Designing a small binder for a Bacteroidales carboxypeptidase-like regulatory domain

This site asks one small protein to do several kinds of chemistry at once: cover exposed aromatic and aliphatic side chains, accommodate the acidic residues beside them, and satisfy the backbone hydrogen bonds of a strand edge. The target is a carboxypeptidase-like regulatory domain-containing protein from Bacteroidales. Every structure and binding outcome here is a computational prediction, with no experimental measurement behind it.

Target sequence: MKKLAVILIATILAANVVSARNDDKKEAKSSNTSSMVKTIKGVVVDKTTGEGLAGASVMVNDKVIYTDFEGNFSVKLSEPKAKIRVGLISYSTTELEINKNLNELKVELDAVE

Starting binder sequence: SYEELRREYLNLEGPGGGYDDQIAVHELMSDALGRWMAENPEEATARQRRIYYRMRERLEIAERRRARAAQ

The predicted pose of the binder on its target:
């Protein structure tokens, strides 16, 4: 809890779907607009040791995010399927396909000596 | 706390994800963890310290490869 900058963008992405709006305040809108976004959680680990890999890059639809110190990440998927590309310095890059049916994902990377 | 630090770097949005960008992010994150460990020595566990040292090790490997490629 030191004077580090706050860069927790994924924690507050308000793509929440509201089931209904109250008549008392504003008329409830009949529908949420765009397609629903599914959040898929994942972890990037070393294939040999099973340890979480901090700072791994996760590219989804030309957007790049990085894993936390435990190797955790989450992606928001508006499309039914997407390819992701996962990489880290000193590791091989891995590509895989994900879809909205997934709740969790484990990505294993091979160390490159 | 460690959880607050970890949350700060969860899904960090960064530049294009290339090798140099991965190095820059790795350096940024390891520096933050190292400072947290130094300022909270009784709270930092052996596991969290190991995460830090492995990140430093990866940076060293990346530096050696860059030096080798410059030959």
């Amino acid at each position: 809890m030191k004077k580090l900058a706050v860069i927790l963008i994924a924690t507050i992405l308000a793509a929440n779907v509201v089931s209904a709006r109250n008549d008392d305040k504003k008329e409830a809108k009949s529908s949420n607009t765009s397609s629903m976004v599914k959040t898929i959680k994942g972890v990037v680990v070393d294939k040999t040791t099973g340890e979480g890999l901090a700072g791994a890059s996760v590219m989804v639809n030309d957007k790049v995010i990085y894993t936390d110190f435990e190797g955790n990440f989450s992606v928001k998927l508006s499309e039914p399927k997407a390819k992701i590309r996962v990489g880290l310095i000193s590791y091989s890059t891995t590509e895989l396909e994900i879809n909205k049916n997934l709740n969790e994902l484990k990505v294993e990377l091979d160390a490159v000596e | 706390s460690y959880e607050e630090l970890r949350r700060e770097y969860l899904n960090l949005e960064g530049p294009g994800g290339g090798y140099d960008d991965q190095i820059a992010v790795h350096e940024l994150m390891s520096d933050a963890l190292g400072r947290w460990m130094a300022e909270n020595p009784e709270e930092a566990t052996a596991r969290q310290r190991r995460i830090y040292y492995r990140m430093r090790e990866r940076l060293e490997i990346a530096e050696r490869r860059r030096a080798r490629a410059a030959q």

The binder has 71 residues, with three helices and a short strand that pairs with target Tyr66. Its helices surround target Phe69 and reach across to target Leu88 and Ile89. All changes are to the binder, and each variant is built on and compared with the baseline, the best design so far.

The first variant combines Leu33→Gly and Arg58→Lys. Leu33 rests against target Phe69, and Arg58 against target Leu88 and Ile89. Predicted binding is weaker. Lysine keeps those contacts and adds target Tyr91, while glycine hardly reaches Phe69. Lost ring cover and glycine's poor fit in helices are plausible causes, though neither change is tested alone.

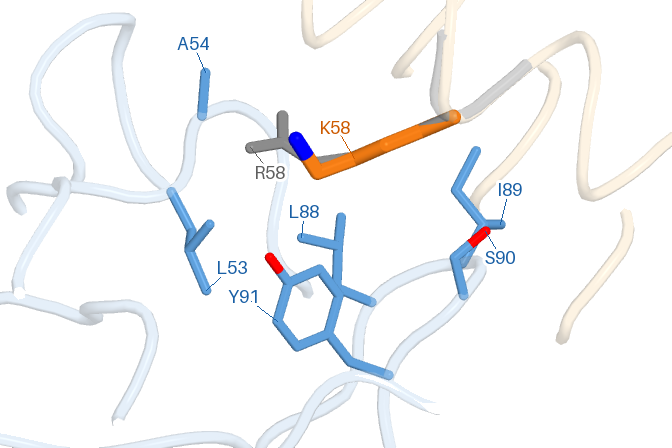
Arg58→Lys near target Leu88, Ile89 and Tyr91, with the old side chain gray, the new one orange and target residues blue. In every panel, a dashed line is a polar contact in that particular model; the text follows the consensus of the predictions, so the two can differ.

Gly17→Ala adds a methyl group to a loop residue that only grazes target Ser57, Val64 and Tyr66. The variant ranks about level. Alanine meets Val64, but binder Ile51 leaves target Phe69, so small gains and losses may cancel.

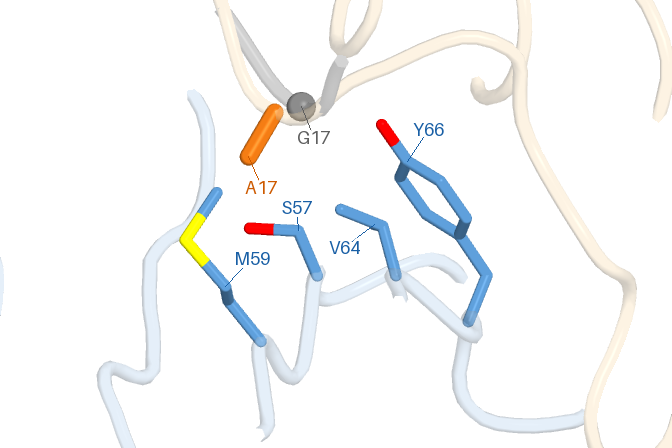
Gly17→Ala beside target Ser57, Val64 and Tyr66.

Next come Gln22→Met and Arg47→Glu. Gln22 touches target Leu88 and hydrogen-bonds to target Ser57 and the Ile89 backbone, while Arg47 forms a salt bridge with target Glu70. Predicted binding is essentially unchanged. Methionine lies against target Ser57, Gly87 and Leu88, and glutamate finds no lasting partner. The lost polar bonds appear dispensable or compensated.

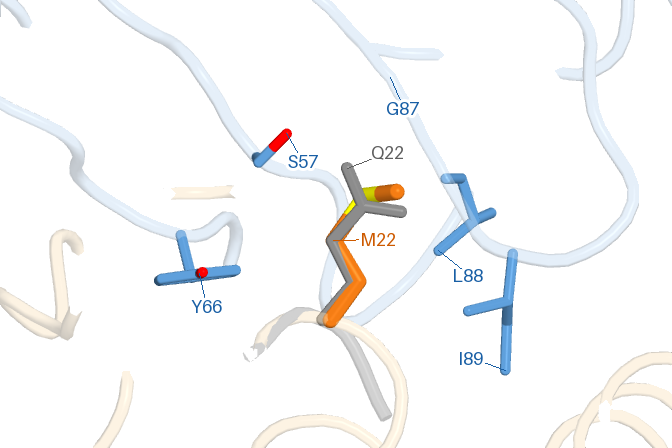
Gln22→Met among target Ser57, Gly87, Leu88 and Ile89.

Leu12→Val, Met29→Trp, Arg50→Leu and Arg65→Leu are made together. Leu12 pairs its backbone with target Tyr66, and Met29 covers target Gly55, Asp68 and Phe69. Arg50 skims target Glu51, and Arg65 bonds to the backbone of target Val112. The ranking holds steady. Valine preserves the pairing, Leu50 remains peripheral and Leu65 loses contact. Tryptophan meets Tyr66 and Phe69 and bonds to the target Thr67 backbone, suggesting room for a larger hydrophobic group.

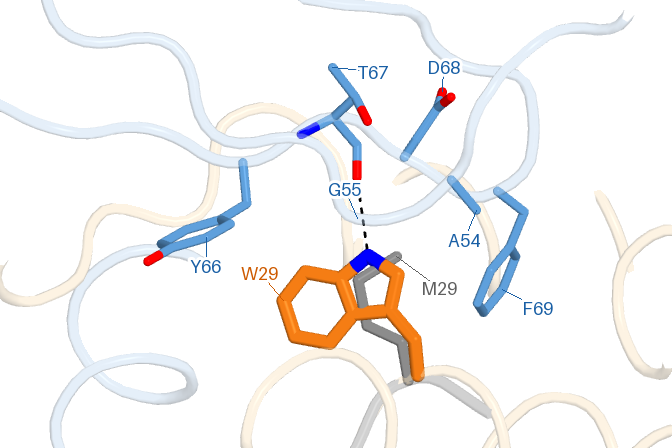
Met29→Trp near target Tyr66, Thr67 and Phe69, with the old binder laid onto the new pose.

Another variant carries Gly14→Arg, Gln22→Asp, Arg47→Ala and Ile51→Val. Gly14 pairs with the target Val64 backbone and Ile51 touches target Phe69; Gln22 and Arg47 start with the partners just described. It ranks much like the baseline. Arg14 keeps the pairing and leans on target Tyr66, Asp22 shifts its hydrogen bonding to Tyr66, and valine still reaches Phe69. The bridge to target Glu70 again disappears without a net penalty.

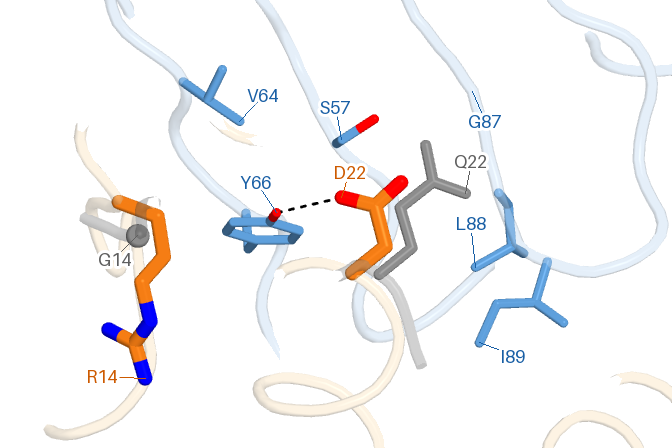
Gln22→Asp and Gly14→Arg near target Ser57, Val64, Tyr66 and Ile89.

Tyr19→Leu replaces a ring in the second helix that lies against target Ile89. Predicted binding is stronger, and this becomes the baseline. Leucine itself makes no stable target contact. Instead, binder Gln22 settles against Ile89, His26 moves from Ile89 to target Gly55, and binder Gly16 bonds through its backbone to target Tyr66. The smaller side chain may let its neighbours seat better, despite some lost hydrogen bonds elsewhere.

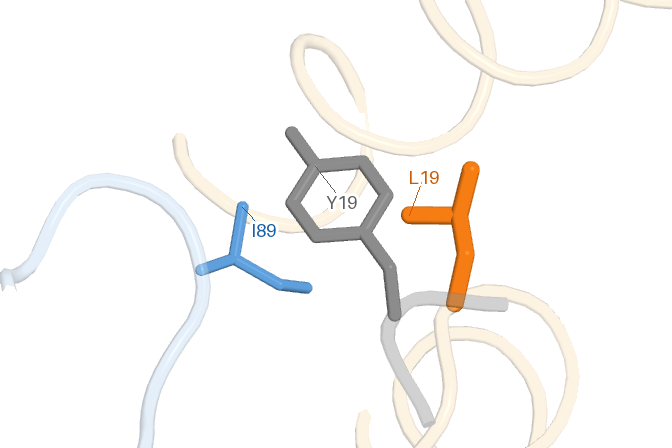
Tyr19→Leu beside target Ile89.

Leu10→Lys, His26→Tyr, Arg58→Lys and Ala62→Glu follow. Leu10 touches target Asp68, Asn72 and Phe73, His26 touches target Gly55, and Ala62 touches target Ile89. Arg58 covers target Leu88 and Ile89 and now bonds to the target Ala54 backbone. This set ranks lower. Lys10 keeps its partners and Tyr26 reaches Ala54, Leu88 and Ile89, but Lys58 retains none of arginine's contacts, touching target Tyr91 instead, and Glu62 only brushes the surface. Disturbing this hydrophobic patch is a possible cause.

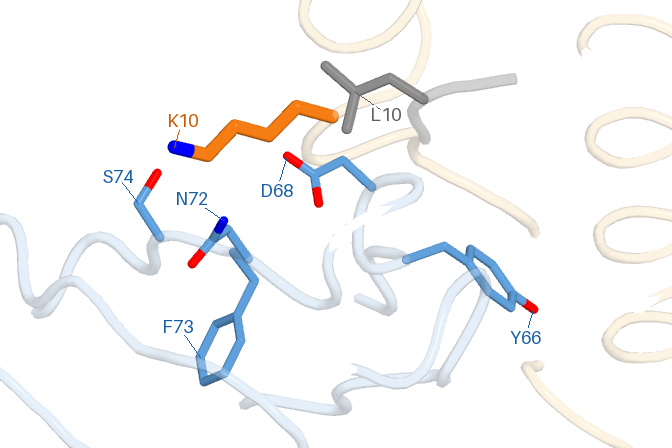
Leu10→Lys near target Asp68, Asn72 and Phe73.

Glu13→Asp shortens a strand residue in marginal contact with target Val64 and Ile65. There is no appreciable difference in predicted binding. Aspartate is equally marginal and carries the same charge, so little is altered.

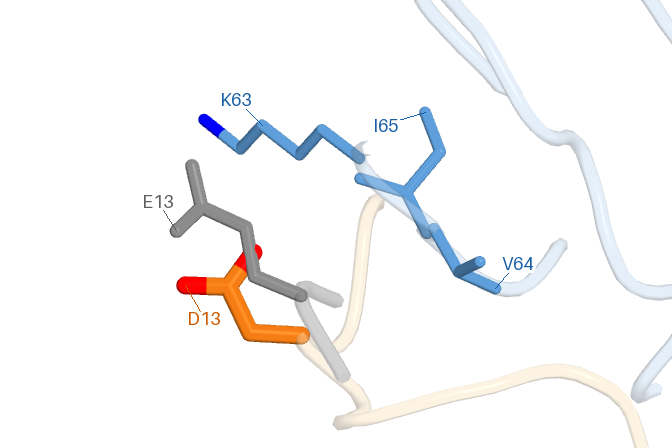
Glu13→Asp near target Lys63, Val64 and Ile65.

Leu5→Ile moves the branch point of a side chain resting on target Phe69. The two designs rank alike. Isoleucine keeps the contact, so either aliphatic shape seems to serve.

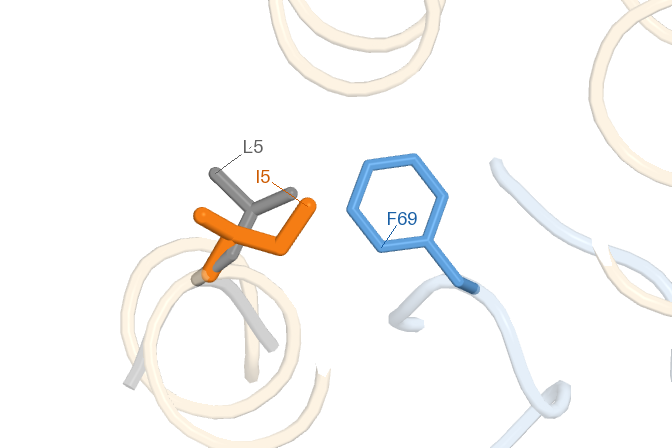
Leu5→Ile beside target Phe69.

Ile61→Val trims a residue touching target Ile89. Predicted binding stays where it was. Valine still reaches Ile89, suggesting that the extra carbon contributes little.

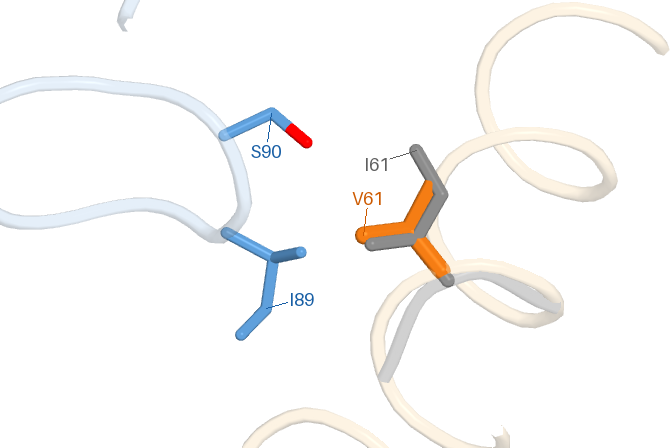
Ile61→Val near target Ile89 and Ser90.

The next variant joins Leu12→Trp, Arg54→Asn, Met55→Lys and Arg58→Met. Leu12 pairs with target Tyr66, Arg54 bridges to target Glu51, Met55 covers target Ala54 and Phe69, and Arg58 engages target Ala54, Leu88 and Ile89. Predicted binding is far weaker. Tryptophan keeps the pairing, but Asn54 loses the bridge, Lys55 leaves Phe69 while bonding to Ala54, and Met58 holds only Leu88. The combined losses along the third helix probably matter, although a cost from the bulky tryptophan cannot be excluded.

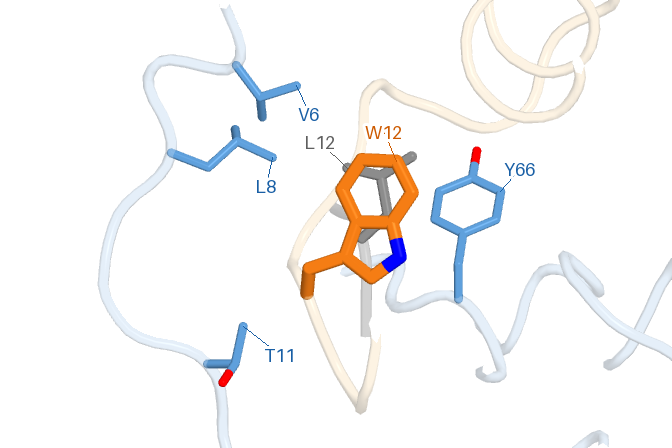
Leu12→Trp near target Val6, Leu8, Thr11 and Tyr66.

Glu8→Gln removes a charge from a residue with no regular target partner. The ranking is effectively the same. Glutamine also stays clear of the target, and a new contact between binder His26 and target Ile89 brings no evident benefit.

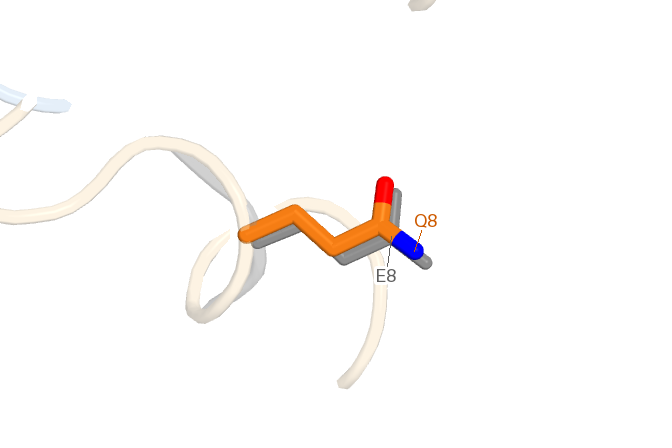
Glu8→Gln, with the old binder laid onto the new pose and no target residue close enough to draw.

Gly14→Gln is paired with Ala62→Gly. Gly14 makes backbone hydrogen bonds with target Val64, and Ala62 touches target Ile89. The pair ranks higher and is carried forward. Gln14 lies against target Tyr66, though the Val64 pairing drops out in this model. Gly62 mostly withdraws from Ile89 as binder Leu19 comes against it. Either rearrangement might help, but Arg14 also reached Tyr66 in a variant with no net gain, so that contact is not a complete explanation.

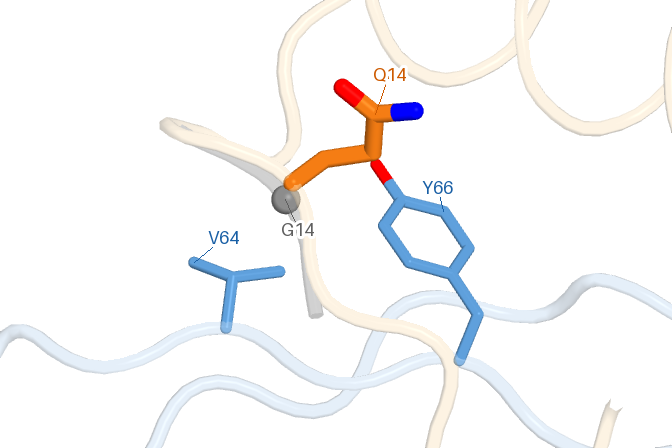
Gly14→Gln beside target Val64 and Tyr66.

Glu8→Ala, Arg35→Val, Arg47→Val and Arg50→Glu come next. Glu8 and Arg35 lack persistent target contacts, while in this baseline Arg47 and Arg50 bridge to target Glu70 and Glu51, respectively. Predicted binding weakens. Both bridges vanish, and Glu50 puts a negative charge near Glu51. Since earlier variants tolerate losing Arg47, that repulsion is the likelier culprit, though it is not isolated.

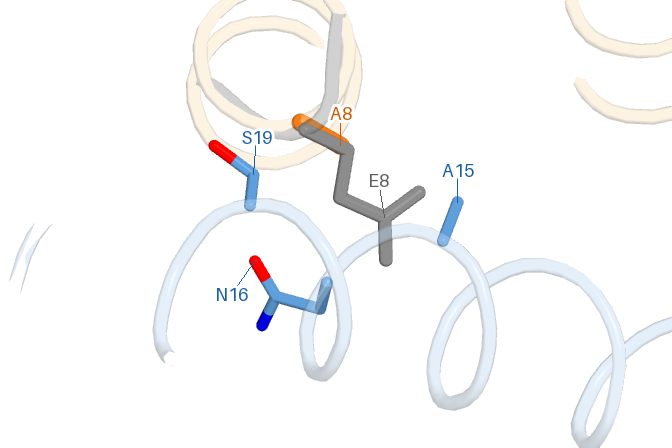
Glu8→Ala near target Ala15, Asn16 and Ser19, with the old binder laid onto the new pose.

Gly17→Ala returns on the current baseline, where glycine still only skims target Ser57, Val64 and Tyr66. It ranks neither higher nor lower. The methyl group again touches Val64, apparently too modest an addition to register.

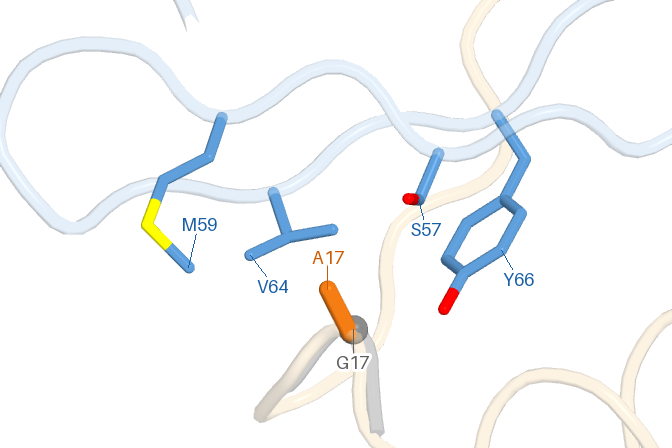
Gly17→Ala near target Ser57, Val64 and Tyr66, with the old binder laid onto the new pose.

Arg6→Asn, Asn11→Leu, Leu12→Ala and Met29→Leu form the next set. Arg6 bridges to target Asp68 and touches target Phe69 and Glu70. Asn11 and Leu12 pair with the target Tyr66 backbone, Asn11 also hydrogen-bonds to target Ser74, and Met29 covers target Gly55, Asp68 and Phe69. The variant ranks lower. Asn6 still bonds to Asp68 and Leu29 keeps only Phe69, while the Tyr66 pairing and Ser74 bonds are gone. A dislodged binder strand is a reasonable explanation.

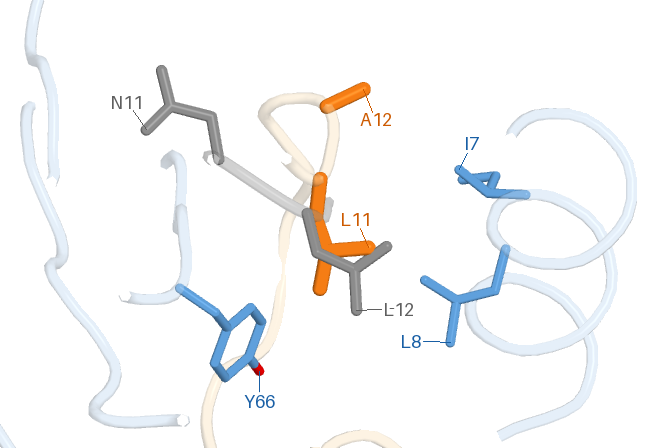
Asn11→Leu and Leu12→Ala near target Ile7, Leu8 and Tyr66, with the old binder laid onto the new pose.

Asn11→Leu is then combined with Ile23→Gln. Asn11 bonds to target Tyr66 and Ser74 and touches target Ile65, whereas Ile23 scarcely reaches target Ile89. Predicted binding is much weaker. Leu11 merely rests on Ser74, Gln23 has no firm contact, and binder Leu19 and Gln22 lose their packing on Ile89. Leucine's side chain cannot replace the amide's hydrogen bonds, which fits both Leu11 variants, although Gln23 may share the blame.

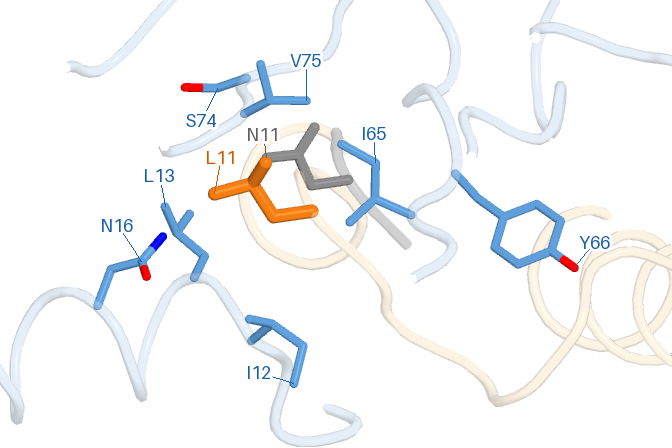
Asn11→Leu near target Ile65, Tyr66 and Ser74.

Gln22→Met is tried alone, replacing a side chain that touches target Leu88 and Ile89 and bonds to the Ile89 backbone. The result is a near tie in rank. Methionine spans target Tyr66, Leu88 and Ile89, so extra nonpolar contact may offset the missing hydrogen bond.

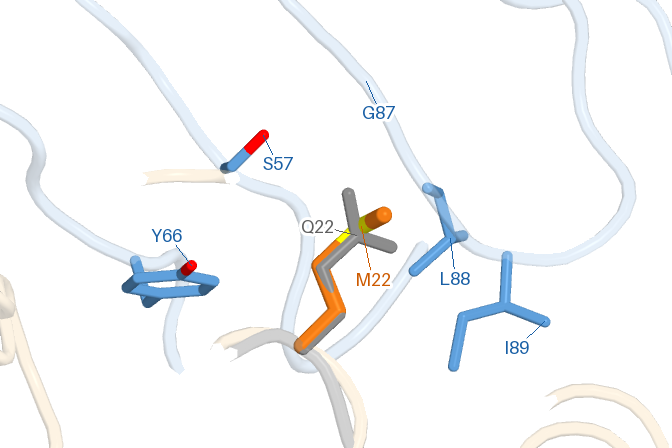
Gln22→Met among target Tyr66, Leu88 and Ile89, with the old binder laid onto the new pose.

Glu4→Ala, Glu8→Arg, Gly17→Ala and Leu28→Glu are made together. Only Gly17 has even a glancing contact, with target Ser57, Val64 and Tyr66. Predicted binding is stronger, and these changes are kept. Ala17 touches Val64 and binder Arg6 adds packing on target Asp68, while the other new residues stay off the target. Because Gly17→Ala alone is neutral, the contacts do not readily explain the gain; altered charge or helix stability may contribute.

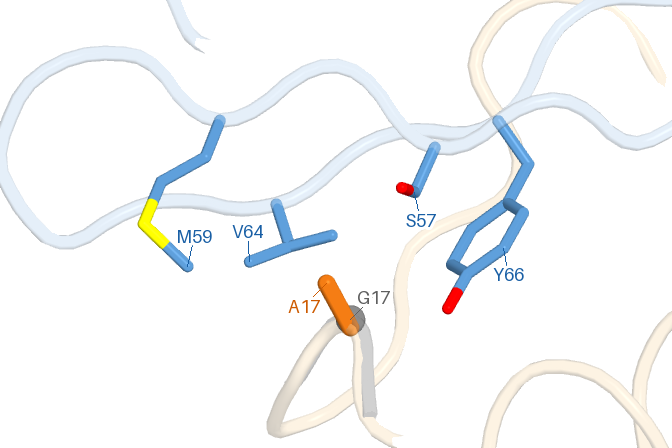
Gly17→Ala near target Ser57, Met59, Val64 and Tyr66.

This variant is the best overall. It carries Glu4→Ala, Glu8→Arg, Gly14→Gln, Gly17→Ala, Tyr19→Leu, Leu28→Glu and Ala62→Gly, and ranks far higher than the starting design, with a confidently predicted interface.

Final binder sequence: SYEALRRRYLNLEQPGAGLDDQIAVHEEMSDALGRWMAENPEEATARQRRIYYRMRERLEIGERRRARAAQ

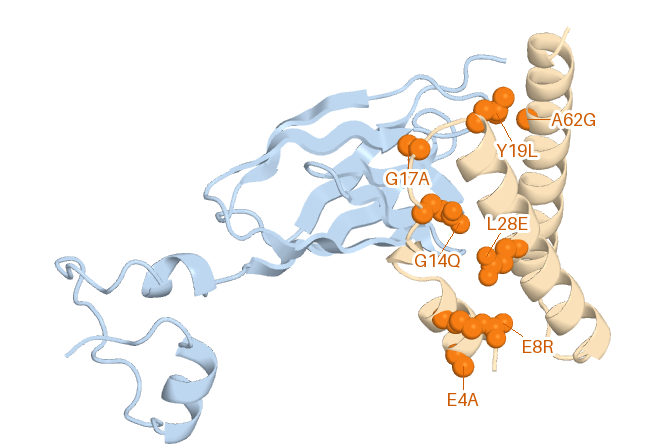
The final complex, with the target pale blue, the binder pale orange and side chains that differ from the start as orange spheres.

The predictions favor a binder that pairs its backbone with target Val64 and Tyr66, through positions 14, 11 and 12, and keeps asparagine at 11 to hydrogen-bond with target Ser74. They favor nonpolar cover for target Phe69 from binder Leu5, Tyr9, Met29, Leu33, Ile51 and Met55, with some freedom of shape at 5, 29 and 51. Around target Leu88 and Ile89, the preferred arrangement has leucine rather than tyrosine at 19, glutamine or methionine at 22, a branched aliphatic residue at 61, and arginine at 58, which can both pack and bond to the target Ala54 backbone. Binder Arg6, Arg50 and Arg54 complement target Asp68 and Glu51, while the Arg47 bridge to target Glu70 appears optional.

The predictions argue against leucine at binder position 11, stripping cover from target Phe69, replacing binder Arg58, and placing an acid beside target Glu51. Each of these warnings comes from variants with several changes, so the individual costs remain uncertain.